A binder for this site had to cover a greasy patch while satisfying the charges around it. On the target, a bacterial DUF4325 domain-containing protein, proline, valine, methionine and isoleucine lay among lysines, arginines and glutamates, next to loops with exposed backbone. The starting design was an 88-residue helical minibinder. All structures and binding outcomes here were computed, and none was measured.

Target sequence: MEAIDVGNTFYHRLVNRDRQQGDGKHTAVEFREKFLTKFDNIESWKNISATITFDFKNVQKIGPSFANEAFAYFMKYANPSNFEKVIKFINISKVAEMIIKEELQTGYSKK

Starting binder: SELESFDDDIIDEIDRLPRLMYRILRRFRRNSGDGSEGAEEDRAIIRGIAKEIRNILDNTSDEDDDRDIRRRKRRYYRQVDRVERIIQ

Structure prediction before any mutation:
């Protein structure tokens, strides 16, 4: 399974949450629908048989709103540790990684 | 480049960054006296988040700002300035 080049196959600035707030078309909701539909169920997180890897080499930035909507969304099914077993990031900056981790923890704590 | 309005979407985005910044700052302060590699890593992360906060604010227009928005923007800039001084 090759890693998905997020910057080139989606967008290089990951900051928009959804179209209902006027964020344009490269939104976190669109990201989920494009790449993560198969994980939108509890079974994918209980019986980890599939994973997906995102390559952030060509991603310039990720914002907390995008990270929350695209990734923390799955805290209704999993905890942050299980998330990291299923959804993997490579070539990601430490700032981007911390933003994602913070949103996962926040989303998990609020469920 | 075109400046953005300081609206609810930007407020939601920017409010989460200071919280993360201060969480890591607390860890940095616990470790800063020994010059450990962990402290230097935390300094770099804090600096990156502070730069992002400043970048978001610098790309907003002041044109439609009411008194509360202006006060909020000043507070964010002060937080960034304070944190940057601490981690120097």
């Amino acid at each position: 399974m090759e890693a998905i080049d997020v910057g080139n196959t989606f967008y290089h600035r990951l900051v928009n949450r959804d179209r209902q707030q006027g964020d344009g078309k490269h939104t976190a909701v669109e990201f989920r629908e494009k790449f993560l539909t198969k994980f939108d169920n509890i079974e994918s997180w209980k019986n980890i048989s599939a994973t997906i890897t995102f390559d952030f080499k060509n991603v310039q930035k990720i914002g907390p709103s995008f990270a929350n909507e695209a990734f923390a969304y799955f805290m209704k099914y999993a905890n942050p540790s299980n998330f990291e077993k299923v959804i993997k990031f490579i070539n990601i900056s430490k700032v981007a990684e911390m933003i994602i981790k913070e949103e996962l923890q926040t989303g998990y704590s609020k469920k | 480049s075109e400046l953005e309005s300081f609206d609810d979407d930007i407020i939601d985005e920017i409010d989460r960054l200071p919280r993360l910044m201060y969480r890591i700052l607390r860890r940095f302060r616990r470790n800063s006296g020994d010059g450990s590699e962990g402290a230097e890593e935390d300094r770099a992360i804090i600096r990156g988040i502070a730069k992002e906060i400043r970048n978001i604010l610098d790309n907003t227009s002041d044109e439609d700002d009411d008194r509360d928005i202006r006060r909020r923007k000043r507070r964010y800039y002060r937080q960034v300035d304070r944190v940057e001084r601490i981690i120097q």

The binder's first helix laid Leu17, Leu20 and Ile24 across the target's Pro64, Ile99 and Met98, while its second helix reached the target's Lys61 and Lys94. Each candidate was made by mutating the working design, the best binder so far, and was compared with it.

## Candidate 1: positions 12 and 16

After p.Asp12Gln + p.Arg16Lys, the binder was predicted to bind more loosely. Asp12 had paired with the target's Arg17, while Arg16 had rested on target Pro64 and formed a salt bridge with Glu103. The variant had no reliable placement. Lysine kept the charge, but may have been a poor substitute for arginine's broad, hydrogen-bonding tip.

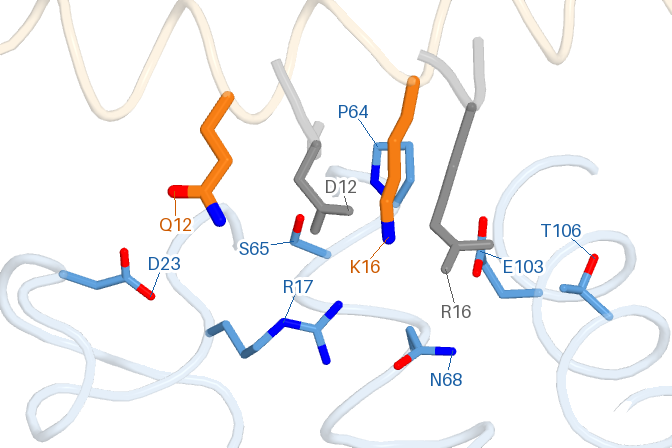
p.Asp12Gln + p.Arg16Lys near target Arg17, Pro64 and Glu103, with old side chains gray, new ones orange and target residues blue. Throughout, dashed lines are the polar contacts of just the one model drawn; some don't hold up in repeat predictions, and the text doesn't count them.

## Candidate 2: positions 23 and 41

The p.Arg23Met + p.Glu41Lys variant engaged the target less strongly in the model. Binder Arg23 and Glu41 had made salt bridges with target Glu102 and Lys94, respectively. Neither replacement could do so, and Lys41 may have repelled Lys94, though no dependable structure emerged to show it.

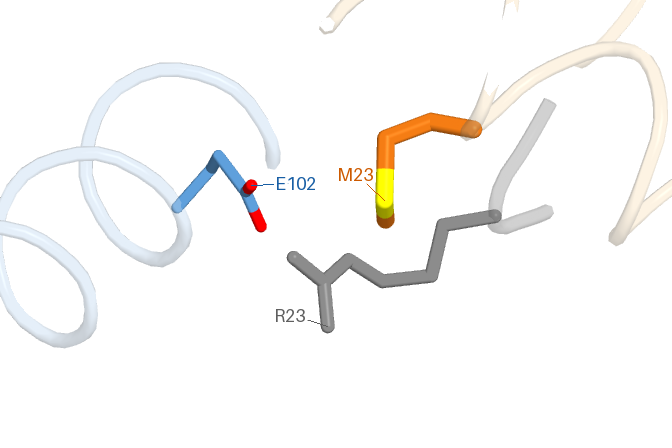
p.Arg23Met beside target Glu102, with the variant overlaid on the earlier design's pose.

## Candidate 3: positions 20 and 41

Predicted binding under p.Leu20Val + p.Glu41Met was impaired. Leu20 had nestled against the target's Met98, Ile99 and Glu102. Shorter valine, which also suits helices less well, may have underfilled that space, and methionine removed the charge facing target Lys94. The docking became uncertain.

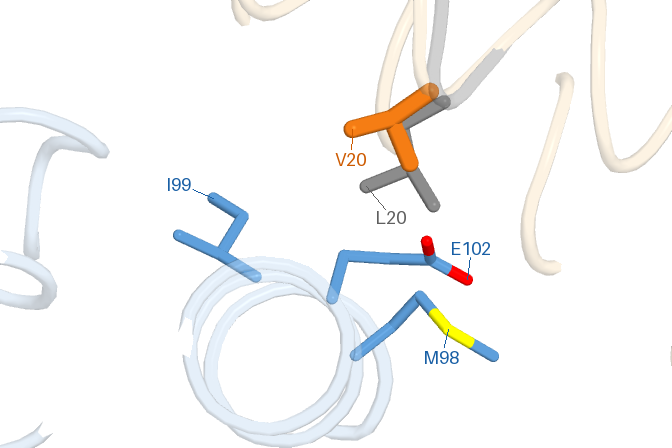
p.Leu20Val beside target Met98, Ile99 and Glu102.

## Candidate 4: positions 16 and 23

With p.Arg16Gln + p.Arg23Gln, looser binding was expected. The two arginines had paired with the target's neighbouring Glu103 and Glu102. Glutamine can hydrogen-bond but has no charge to offer this acidic stretch, which may be why the model could not settle on a complex.

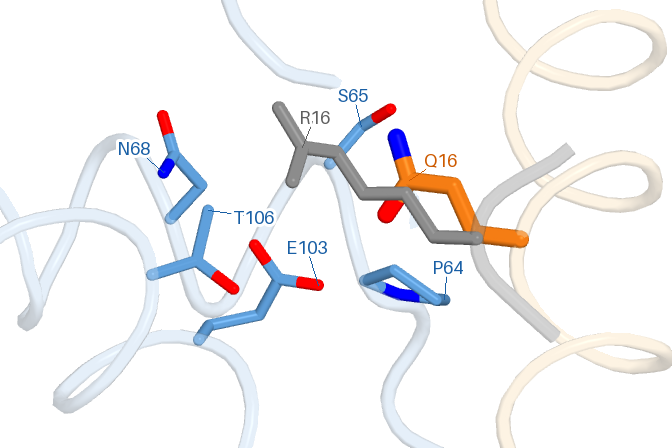
p.Arg16Gln near target Pro64, Glu103 and Thr106.

## Candidate 5: positions 13, 44 and 55

The p.Glu13Asp + p.Ala44Glu + p.Asn55Asp variant was predicted to engage the target more strongly, and became the working design. Like the longer glutamate, Asp13 lay against target Gly63 and Pro64 and hydrogen-bonded to both the backbone and side chain of Ser65. Glu44 made no lasting contact, Asp55 only grazed target Lys61, and binder Ile45 left target Lys94. Added negative charge near the lysines may have helped, but the contacts showed no clear cause.

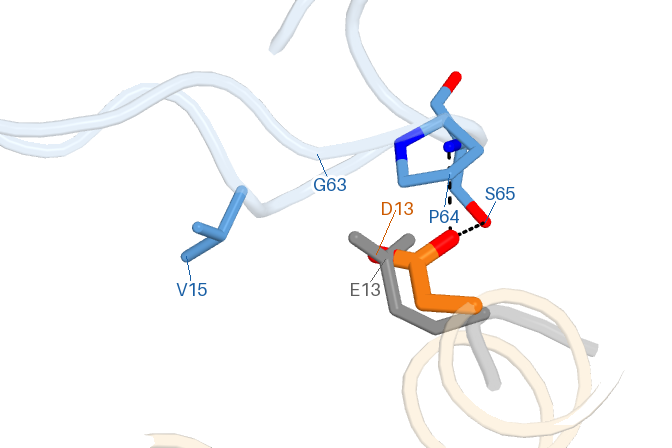
p.Glu13Asp beside target Gly63, Pro64 and Ser65.

## Candidate 6: positions 17, 41 and 45

Modelled binding under p.Leu17Trp + p.Glu41Gln + p.Ile45Leu was impaired. Trp17 still touched target Pro64 and Ile99, but the binder shifted and its Leu20 lost Ile99, suggesting the ring was too bulky. Gln41 gave up the salt bridge to target Lys94, while Leu45 kept target Met98 and added Lys94.

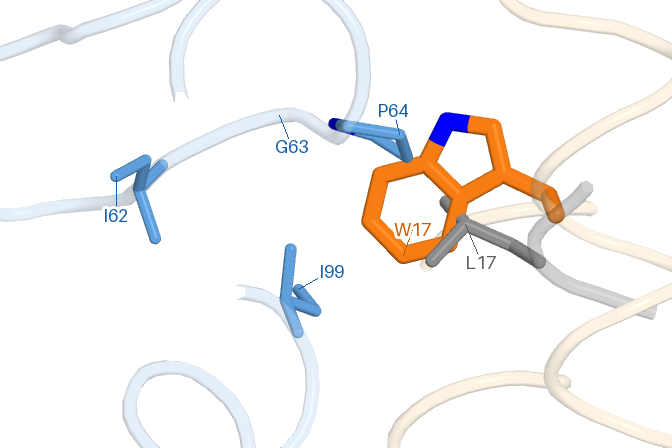
p.Leu17Trp beside target Pro64 and Ile99.

## Candidate 7: positions 16 and 55

After p.Arg16Gln + p.Asp55Asn, the binder was predicted to bind far more loosely, with no trustworthy placement. Glutamine again removed the charge that had paired with target Glu103, while asparagine undid the recent mutation near target Lys61. Arg16 had the richer contacts, making its loss the likelier cause.

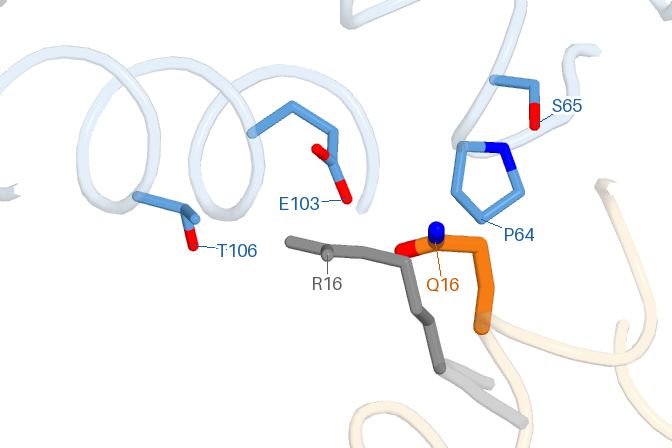
p.Arg16Gln near target Pro64 and Glu103, with the variant overlaid on the earlier design's pose.

## Candidate 8: positions 16 and 20

The p.Arg16Asn + p.Leu20Arg variant engaged the target much less strongly in the calculation. Short, neutral asparagine could not reproduce the salt bridge to target Glu103, and arginine put a charge where leucine had covered target Met98 and Ile99. Either could explain the lack of a convincing complex.

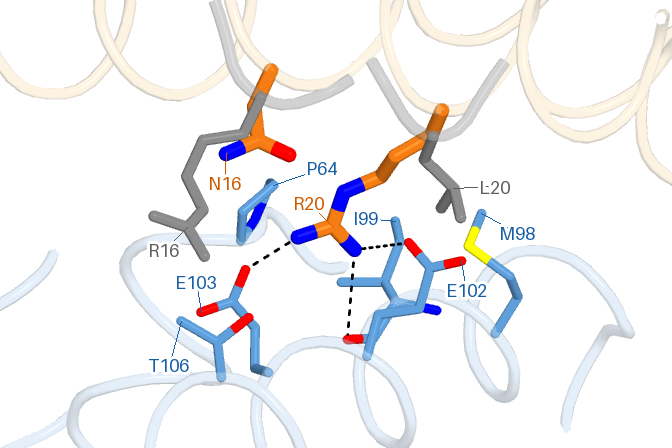
p.Arg16Asn + p.Leu20Arg near target Pro64, Met98, Ile99 and Glu103.

## Candidate 9: positions 49 and 55

Predicted binding under p.Ile49Arg + p.Asp55Glu was severely impaired, and the binder found no stable position. Ile49 had only brushed target Val95, and Asp55 target Lys61, so lost contacts explained little. A long, charged arginine may have fitted badly beside the hydrophobic patch.

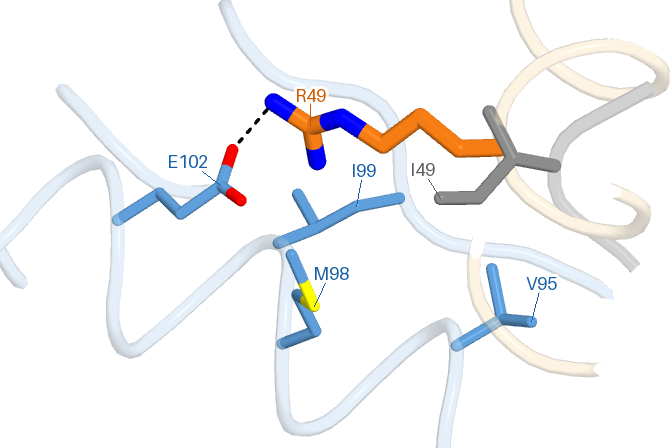
p.Ile49Arg near target Val95, Met98 and Ile99.

## Candidate 10: positions 4 and 17

With p.Glu4Pro + p.Leu17Ala, far looser binding was expected, and the docking was unresolved. Glu4, in the binder's opening loop, had no consistent partner. Leu17 had contacted target Pro64 and Ile99, and alanine's lone methyl group probably left a gap there.

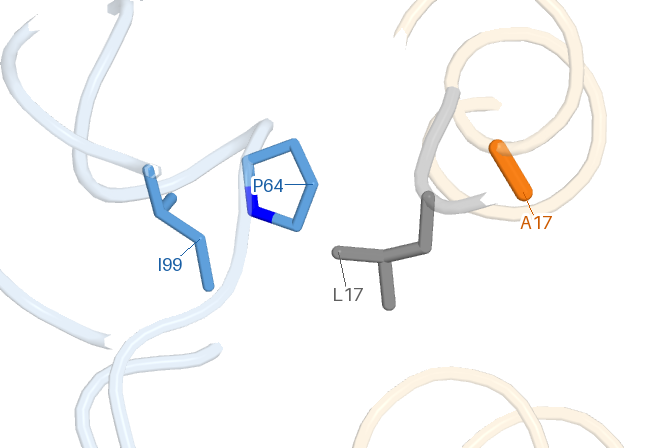
p.Leu17Ala beside target Pro64 and Ile99.

## Candidate 11: positions 9 and 24

The p.Asp9Gln + p.Ile24Leu variant was predicted to engage the target more strongly, and both mutations were kept. Asp9 had hydrogen-bonded to target Ser65 through its own backbone. Gln9 instead hydrogen-bonded to the backbone of target Val15 and Arg17 and leaned on Asn16. Leu24 touched target Met98 more lightly than isoleucine had. Glutamine's longer reach and its amide, able to both donate and accept hydrogen bonds, offered the more plausible explanation.

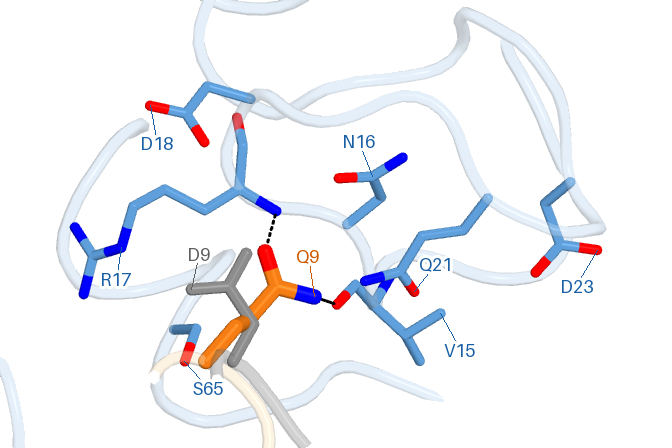
p.Asp9Gln beside target Val15, Asn16, Arg17 and Ser65.

## Candidate 12: positions 17 and 52

Computed binding under p.Leu17Ala + p.Glu52His was badly impaired. Alanine again trimmed the side chain covering target Pro64 and Ile99, while histidine replaced an acid paired with target Lys61. No reliable structure resulted, and this candidate alone could not separate the two effects.

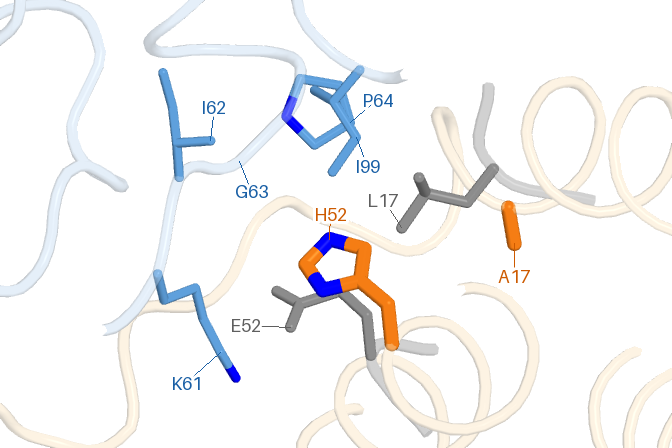
p.Leu17Ala + p.Glu52His near target Lys61, Pro64 and Ile99.

## Candidate 13: positions 13 and 17

After p.Asp13Ser + p.Leu17Asp, the binder was predicted to bind far more loosely and could not be placed with confidence. Serine removed the carboxylate that had hydrogen-bonded to target Ser65. Aspartate brought a charge to target Pro64 and Ile99, where nothing nonpolar could repay the cost of stripping away its water.

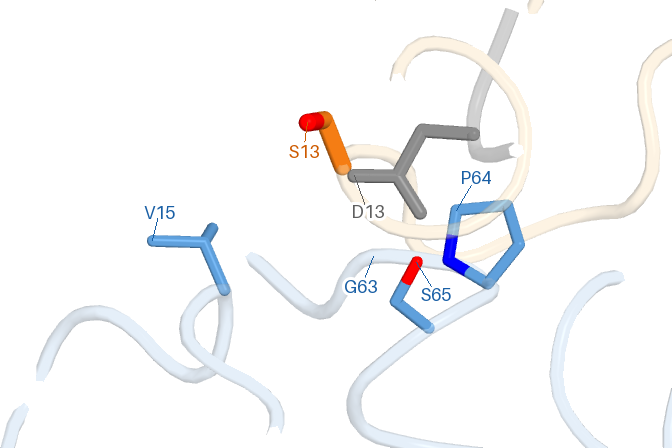
p.Asp13Ser near target Pro64 and Ser65, with the variant overlaid on the earlier design's pose.

## Candidate 14: positions 5, 11 and 52

The p.Ser5Pro + p.Ile11Arg + p.Glu52His variant engaged the target more strongly in the model and was carried forward. His52 rested against target Lys61 in place of the salt bridge, and position 11 still had no regular partner. Pro5 skimmed target Arg19, with which binder Glu4 now paired, perhaps because proline stiffened the loop. Binder Leu20 lost target Glu102. Histidine's acceptability here pointed to p.Leu17Ala as the problem in candidate 12.

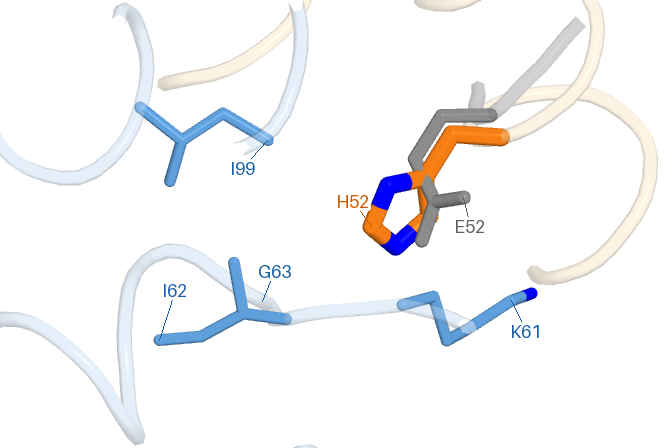
p.Glu52His beside target Lys61, Ile62 and Gly63.

## Candidate 15: positions 7 and 24

Predicted binding under p.Asp7Ala + p.Leu24Met was impaired. Ala7 lost aspartate's salt bridge to target Arg19, while Met24 touched target Met98 as leucine had. The binder shifted, its Glu4 leaving target Arg19 and its Gln9 leaving target Arg17. Either the smaller loop residue or the more flexible methionine could have unsettled the fit.

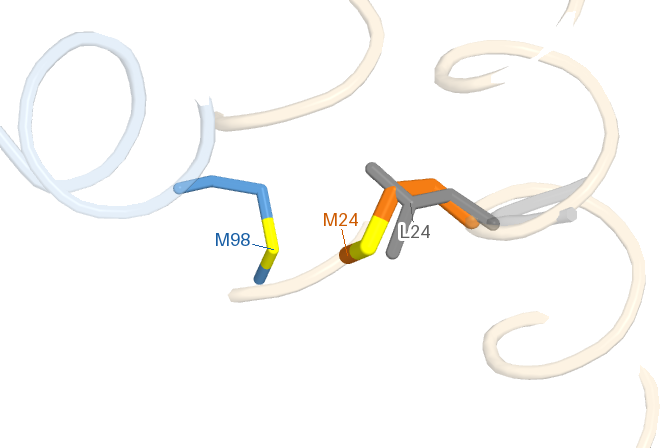
p.Leu24Met beside target Met98.

## Candidate 16: positions 7 and 41

With p.Asp7Thr + p.Glu41Thr, tighter binding was predicted, and this became the working design. Thr7 left target Arg19 to lie lightly against Gly22 and Asp23, and Thr41 traded its salt bridge with target Lys94 for simple packing. Binder Gln9 moved its packing from target Arg17 to Asp23, and Leu20 regained target Glu102, though Glu4 lost target Arg19. Better fit apparently outweighed three salt bridges, which often contribute little when exposed to water.

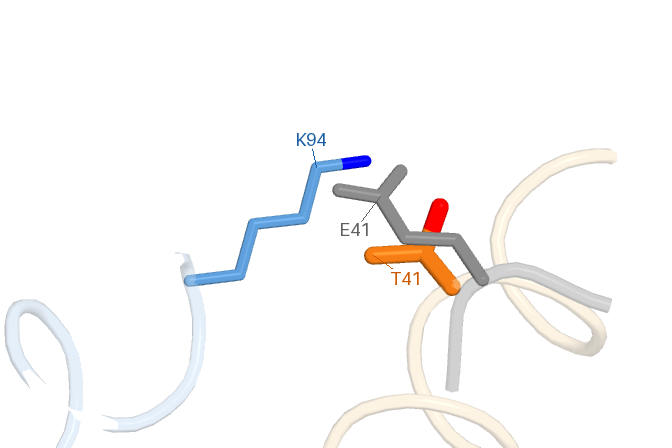
p.Glu41Thr beside target Lys94.

## Candidate 17: positions 17, 56 and 87

The p.Leu17Ala + p.Ile56Thr + p.Ile87Ala variant was predicted to engage the target far less strongly, without a credible docked structure. Neither isoleucine had been in steady contact, although both may have supported the binder's fold. The recurring suspect was the loss of leucine from target Pro64 and Ile99.

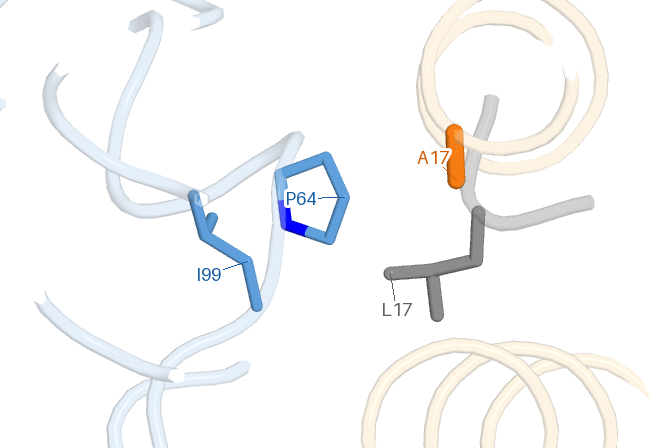
p.Leu17Ala near target Pro64 and Ile99.

## Candidate 18: positions 40, 59 and 72

Modelled binding under p.Glu40Arg + p.Asn59Ser + p.Arg72Leu was sharply impaired. None of these positions held a target contact before or after. Elsewhere, binder Ile45 lost target Met98, Gln9 swapped target Asp23 for Arg17, and Asp12 gained bonds to target Arg17 and Ser65. These rearrangements did not explain so large a drop.

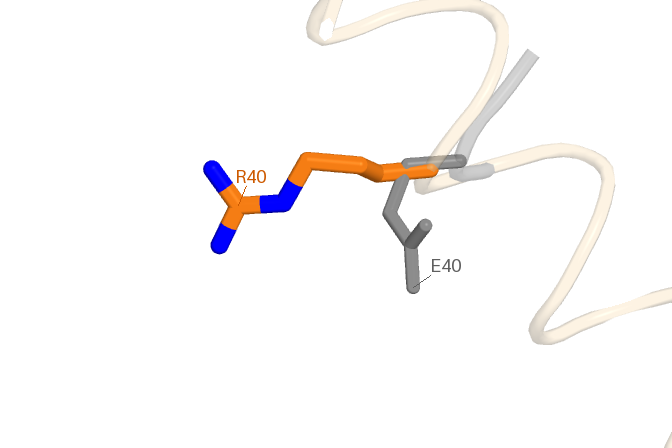
p.Glu40Arg, with no target residue close enough to be drawn.

## Candidate 19: positions 2, 56 and 59

After p.Glu2Asn + p.Ile56Thr + p.Asn59Ser, the binder was expected to bind more loosely. Positions 2 and 59 stayed out of contact, and Thr56 gained a hydrogen bond to target Lys61. However, binder Asp13 lost target Pro64 and the Ser65 side chain, and Leu20 lost target Ile99. A peripheral bond apparently could not make up for central losses.

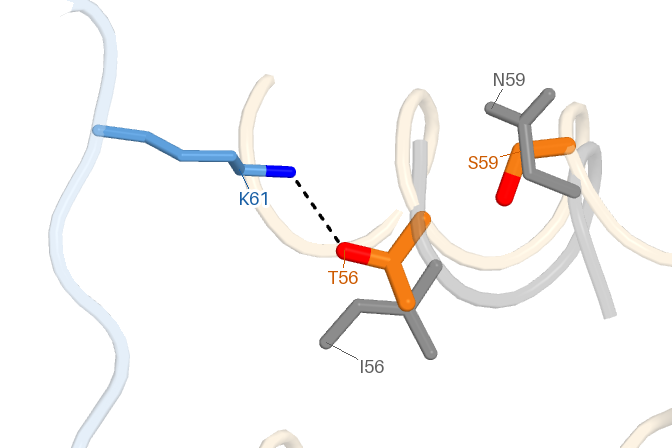
p.Ile56Thr + p.Asn59Ser near target Lys61.

## What this target wants

Candidate 16 was the best overall, combining the mutations of candidates 5, 11, 14 and 16. It had a confidently modelled interface and was predicted to bind far better than the starting design.

Final binder: SELEPFTDQIRDDIDRLPRLMYRLLRRFRRNSGDGSEGAETDREIIRGIAKHIRDILDNTSDEDDDRDIRRRKRRYYRQVDRVERIIQ

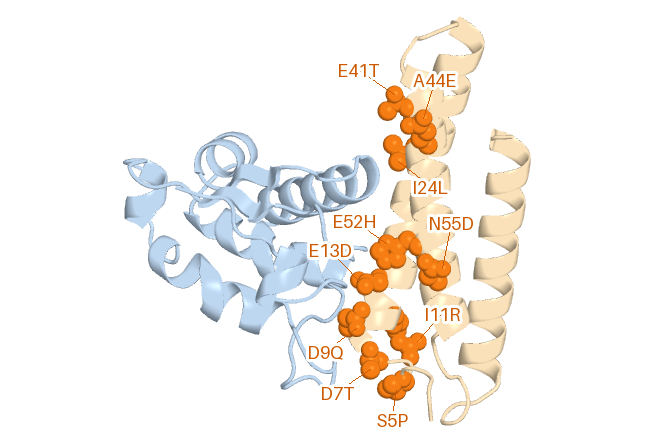
The final complex, with the target pale blue, the binder pale orange and side chains that differ from the start as orange spheres.

Because mutations came in groups, individual preferences remained inferences. The predictions favored a hydrophobic centre of medium-sized side chains: binder Leu17 on target Pro64 and Ile99, Leu20 on Met98 and Ile99, and Leu24 and Ile45 around Met98.

Around that centre, they favored Asp13 hydrogen-bonding to target Ser65, Gln9 reaching the backbone of target Val15, and Arg16 and Arg23 pairing with target Glu103 and Glu102. Not every target lysine needed an opposing charge. Binder Thr41 and His52 simply packed against Lys94 and Lys61, while Asp55 supplied a salt bridge to the latter.

The predictions argued against shrinking or charging the leucines at 17 and 20, placing tryptophan at 17 or arginine at 49, and replacing Arg16, even with lysine. They also gave reason not to treat positions outside the interface as free to change, or to trade central packing for an extra bond at the edge.